Side-chain replacements in a minibinder against a teleost RGS domain

The target is an RGS domain-containing protein from Teleostei.

Target sequence: QESSQWKESFEKLLTNKEGLSAFRSFLVSEYSEENIDFYLACEDYKSTKSSAEMAVKAQKIFEEFIQSDAPREVNIDQRTRDVTKSNLEQPTRTCFDIAQLRIYTLMEKDCYPRFLRSAANREHSSQLVGKSSRSLTRGKKVRLSQI

Starting binder sequence: GLGLSEEEIEAPMAGNPQYTAMDRRHYRELTEADTFEELDRIKREHRAEIANDPSMSELEKFLAGGRLLAMYRRVKAELRAKLAAQQ

All structures and binding effects described here are computed predictions, not measurements.

When it comes to R47Y+A70V in the binder, predicted binding gets much worse. In helix 3, R47 forms a salt bridge with target E73, which the neutral tyrosine gives up for a light touch on N75. In helix 4, V70 presses on target E30 where alanine only grazed it, and the binder shifts. Lost charge or added bulk could be responsible, and neither replacement is kept.

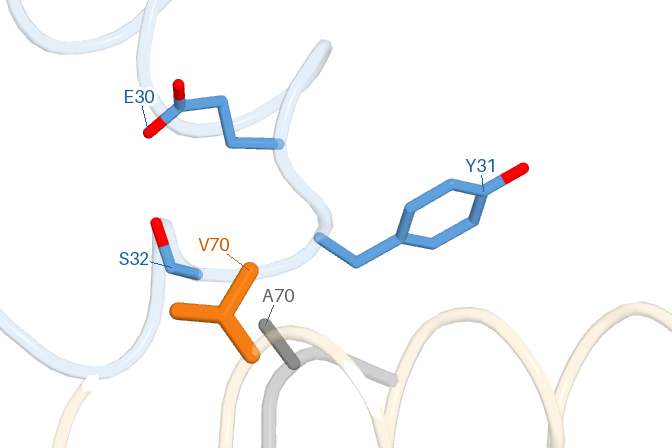
A70V near target E30, Y31 and S32, with the old side chain gray, the new one orange and target residues blue. In every panel, a dashed line is a polar contact in that particular model; a bond that most other predictions lack is treated as absent in the text.

Following Q18D, the modelled complex shows essentially unchanged binding. This binder loop position goes from brushing target R114 to forming a salt bridge with it, but the aspartate also lies near target D110. Attraction and repulsion may cancel, and Q18 stays.

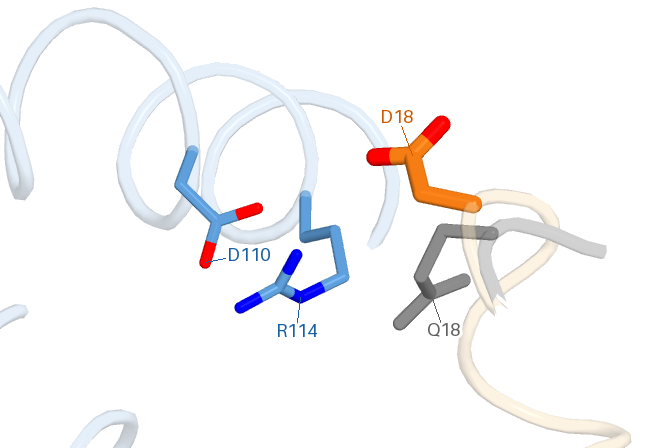
Q18D with target D110 and R114.

Predicted affinity after A70T+R74N, relative to the starting design, falls sharply. T70 only grazes target E30 and S32. N74, also in helix 4, lies against target Y31 as arginine did and adds I147, while the binder changes position. These contacts do not explain the loss, and the pair is dropped.

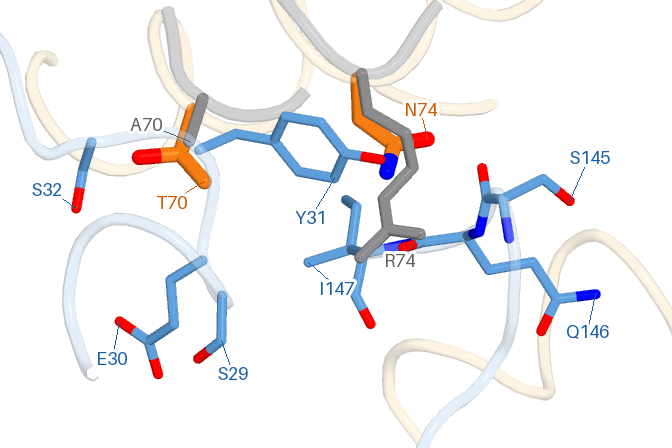
R74N and A70T with target S29 to S32 and S145 to I147.

For the R73W variant, the computed verdict is beneficial. Binder R73, in helix 4, packs on target Y31, forms a salt bridge with E34 and hydrogen-bonds to the backbone of E73. Tryptophan hydrogen-bonds to E34 and lies against the target loop from P71 to E73. Its broad ring plausibly repays the lost charge pair by covering the loop while still offering a donor. This becomes the best design so far.

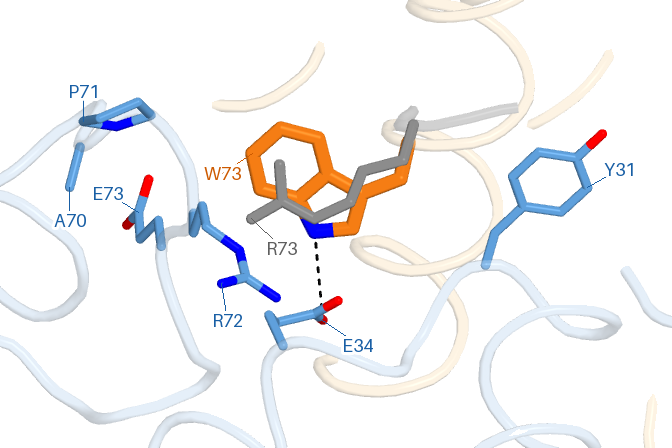
R73W with target Y31, E34 and A70 to E73.

With D40N, predicted binding stays about where it was. Binder D40, in helix 3, sits near the like-charged target D69, and asparagine rests against that residue without the repulsion. The unfavorable pairing apparently costs little, and D40 remains.

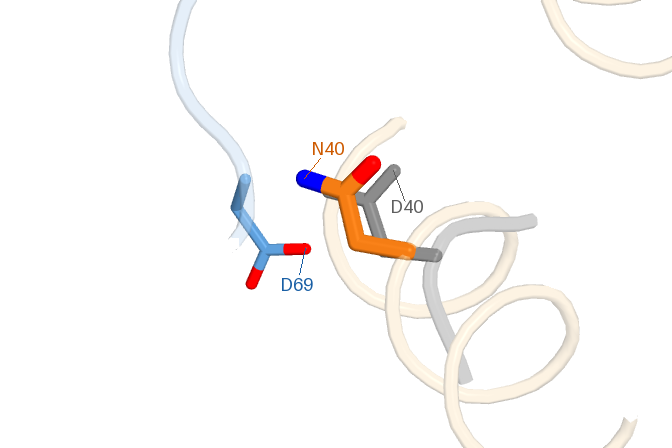
D40N beside target D69.

Following N16Q+R47K, the complex shows improved binding in the model. Binder loop residue N16 has no steady target contact, whereas the longer glutamine just reaches R114. K47 keeps both the salt bridge to target E73 and the proximity to positive R81. These small differences do not show which replacement helps. Both are carried forward alongside W73.

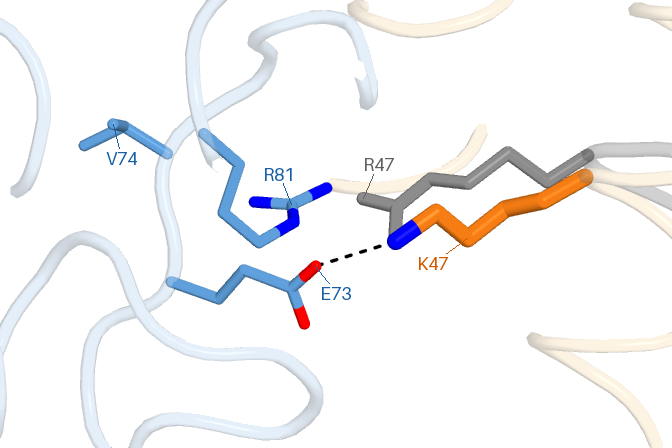
R47K with target E73, V74 and R81.

Expected affinity after R74F, against the best design so far, drops steeply. Phenylalanine preserves the packing on target Y31 and adds L144, but the binder moves. Contact with Y31 seems insufficient by itself, and arginine's charge or flexibility may matter. R74 stays.

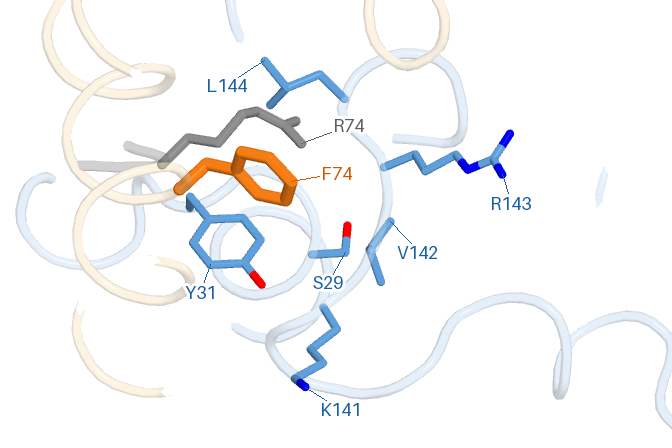
R74F with target S29, Y31 and K141 to L144.

The K43G+L63P variant is predicted to be strongly detrimental, and no reliable bound arrangement emerges. Glycine removes the side chain that bridges from binder helix 3 to target D69 and E73. Proline replaces a helix 4 leucine that lightly contacts target L106 and D110. Both new residues tend to destabilize helices, so the fold itself may suffer. Neither is kept.

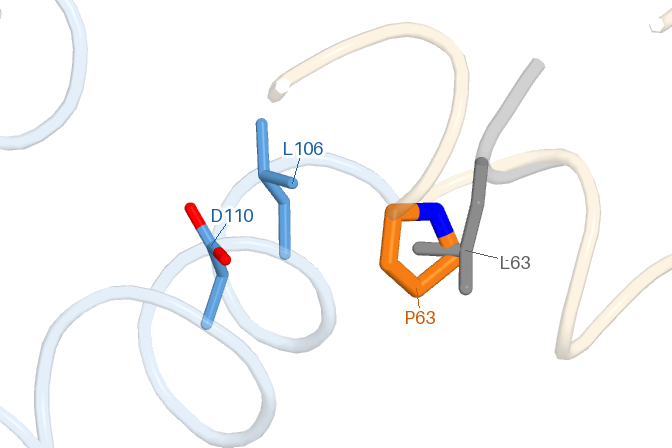
L63P with target L106 and D110.

As for K47D+A70K, predicted binding gets far worse, and the binder cannot be placed with confidence. Aspartate reverses the charge that paired with target E73, while lysine puts a long chain where alanine just touches target E30 and Y31. Repulsion and crowding are both plausible, and the variant is set aside.

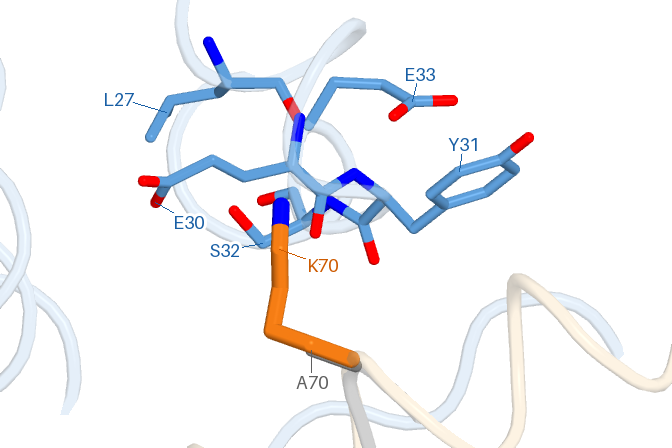
A70K, laid onto the earlier design's pose, with target L27 and E30 to E33.

Following K43L+R74M, modelled binding is severely impaired, again without a trustworthy pose. Leucine cannot form the salt bridges of K43 to target D69 and E73, and methionine removes the charge beside target Y31. Their separate costs are unknown, and both original residues stay.

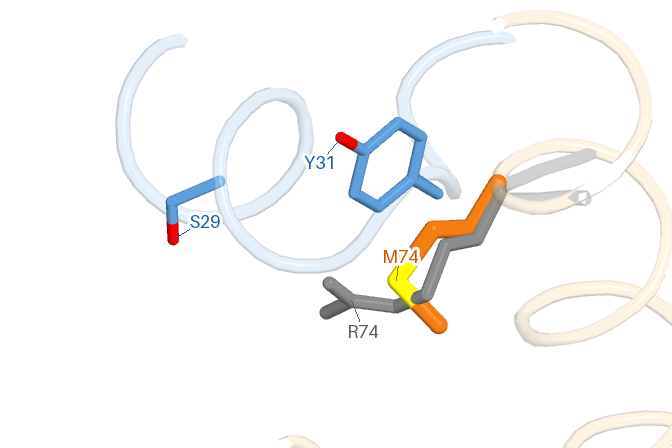
R74M, laid onto the earlier design's pose, with target S29 and Y31.

Predicted affinity after Q18L+F62Y decreases greatly from the best design so far. L18 loses the slight contact with target R114. In binder helix 4, F62 packs on target R102 and L106 and makes a backbone hydrogen bond to N75. Y62 instead hydrogen-bonds to target Q78 and D82 and rests on K85, as the binder shifts and its salt bridges to D69 break. The hydroxyl may favor a more polar site, though it is not tested alone. The pair is discarded.

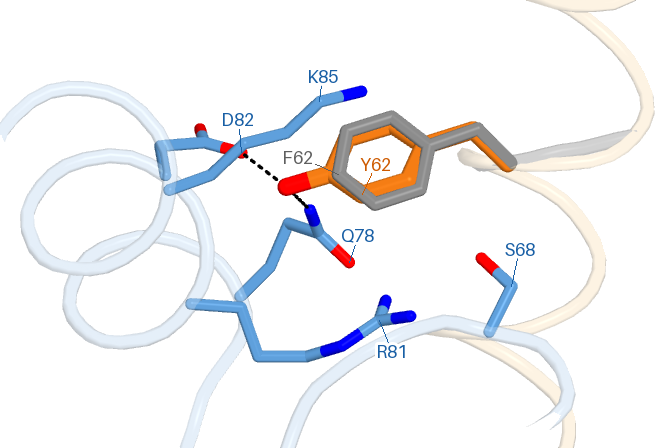
F62Y, with the old binder laid onto the new pose, near target S68, Q78, R81, D82 and K85.

The computed verdict on M13F+W73R is favorable. Position 13, in binder helix 1, has no steady target contact before or after. The restored R73 regains its salt bridge to target E34 and its hydrogen bond to the E73 backbone. The binder resettles: K43 loses its salt bridges, while Q16 hydrogen-bonds to the backbone of target R114 and packs on R114 and R117. Since tryptophan beat arginine earlier, the gain may depend on F13, Q16 or K47 being present. This is now the best design so far, carrying M13F+N16Q+R47K relative to the start.

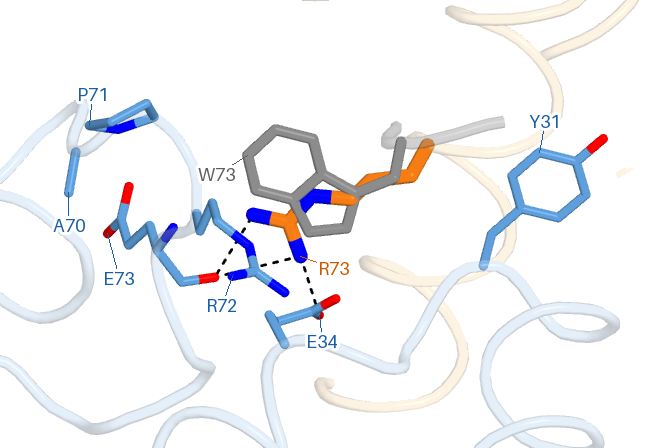
W73R with target Y31, E34 and A70 to E73.

When it comes to L59R, predicted binding gets much weaker. This helix 4 leucine grazes target T105, whereas arginine grazes K109, a residue of like charge. The binder shifts, regaining helix 3 salt bridges but losing the hold of Q16 on target R114 and R117. That trade appears to be a poor one, and L59 stays.

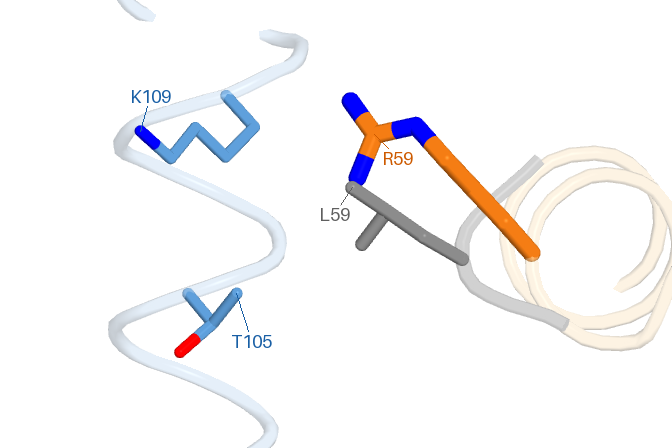
L59R with target T105 and K109.

Following L63Y+A77V, the modelled complex shows impaired binding. Binder L63 packs on target L106 and K109, while tyrosine contacts L106 and D110. Farther along helix 4, A77 sits against target Y31, which valine scarcely reaches. Helix 3 salt bridges again return as the Q16 contacts vanish. Either larger side chain could be displacing the helix, and neither is kept.

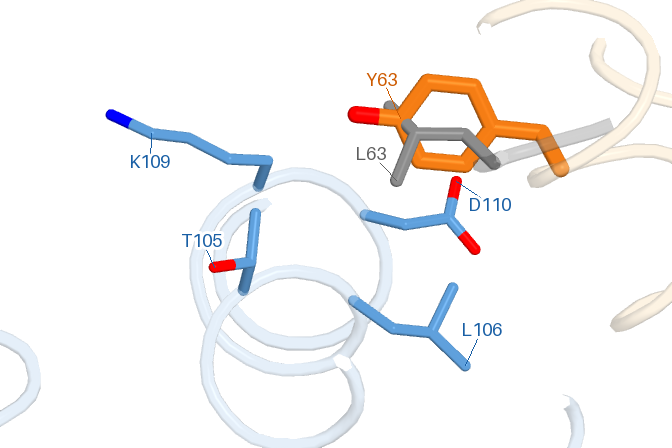
L63Y with target T105, L106, K109 and D110.

Expected affinity after Q16R+R73L falls far below that of the best design so far, and no dependable pose is found. R16 brings positive charge to a position beside target R114 and R117, and L73 cannot make arginine's polar bonds to target E34 and E73. Either could be costly, so Q16 and R73 remain.

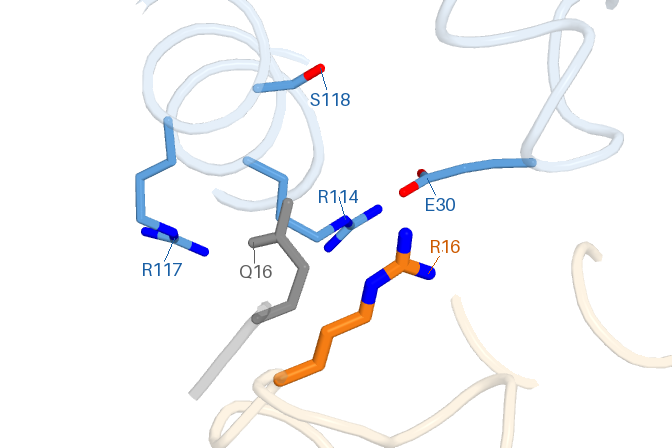
Q16R with target E30, R114, R117 and S118.

The Y19F+R73P variant is computed to be highly detrimental. Binder loop residue Y19 hydrogen-bonds to target E30 and R114, whereas phenylalanine, lacking the hydroxyl, has no steady contact. P73 hardly touches target E34 and may distort helix 4. The binder moves and Q16 loses its contacts. The replacements cannot be judged separately, and both are dropped.

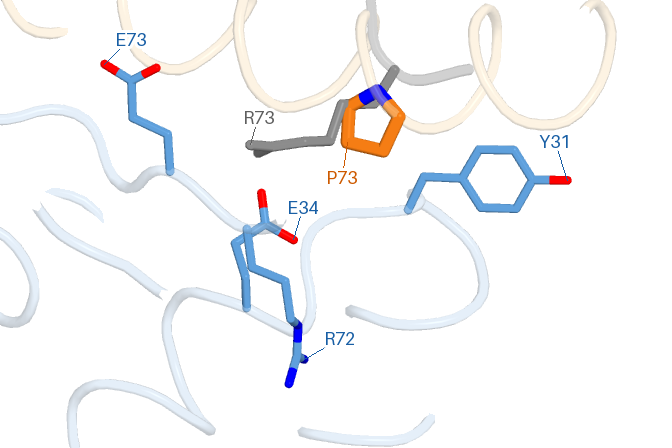
R73P with target Y31, E34, R72 and E73.

With R74L, predicted binding gets far worse. In the best design so far, R74 packs on target Y31 and also hydrogen-bonds to the backbone of S29. Leucine keeps only the packing, and the shifted binder loses the Q16 and P17 contacts with target R117 while regaining helix 3 salt bridges. Every substitute tried here lacks arginine's long reach combined with a charged tip, which may be what this site needs. R74 stays.

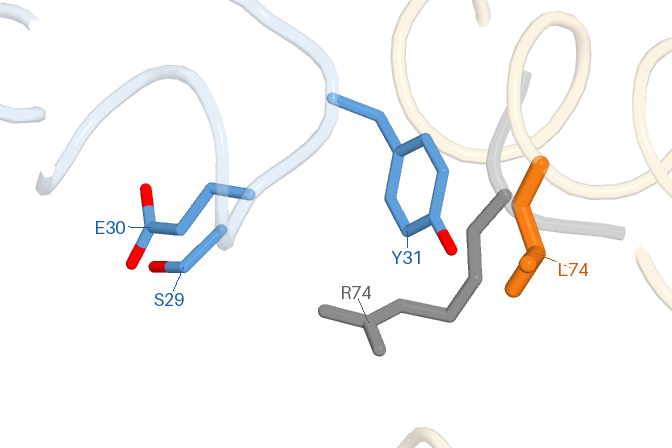
R74L with target S29, E30 and Y31.

The best design overall carries M13F+N16Q+R47K. It is predicted to bind far better than the start, with a confidently modelled interface.

Final binder sequence: GLGLSEEEIEAPFAGQPQYTAMDRRHYRELTEADTFEELDRIKREHKAEIANDPSMSELEKFLAGGRLLAMYRRVKAELRAKLAAQQ

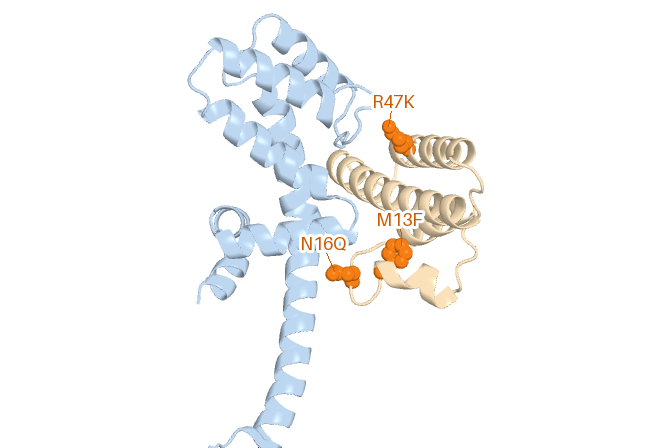
The final complex, with the target pale blue, the binder pale orange and side chains that differ from the start as orange spheres.

The predictions favor an interface carried by binder helix 4 and the loop from Q16 to Y19. The loop offers neutral side chains to target R114 and R117, with Q16 and Y19 supplying hydrogen bonds and P17 packing. On helix 4, hydrophobic F62 and L63 cover the patch around target L106, L69 rests on N75, and R67 pairs with D110. Position 73 appears to need a large hydrogen-bond donor facing target E34, either arginine or tryptophan depending on the rest of the binder. Position 74 favors arginine beside target S29 and Y31, with a small A77 nearby.

The predictions disfavor hydrophobic replacements at binder position 74 and arginine at 59. Larger residues at 70, prolines in helix 4 and loss of positive charge at 43 or 47 also accompany poor results, though only in paired replacements. Restoring helix 3 salt bridges does not rescue predicted binding when the loop loses its hold on target R114 and R117.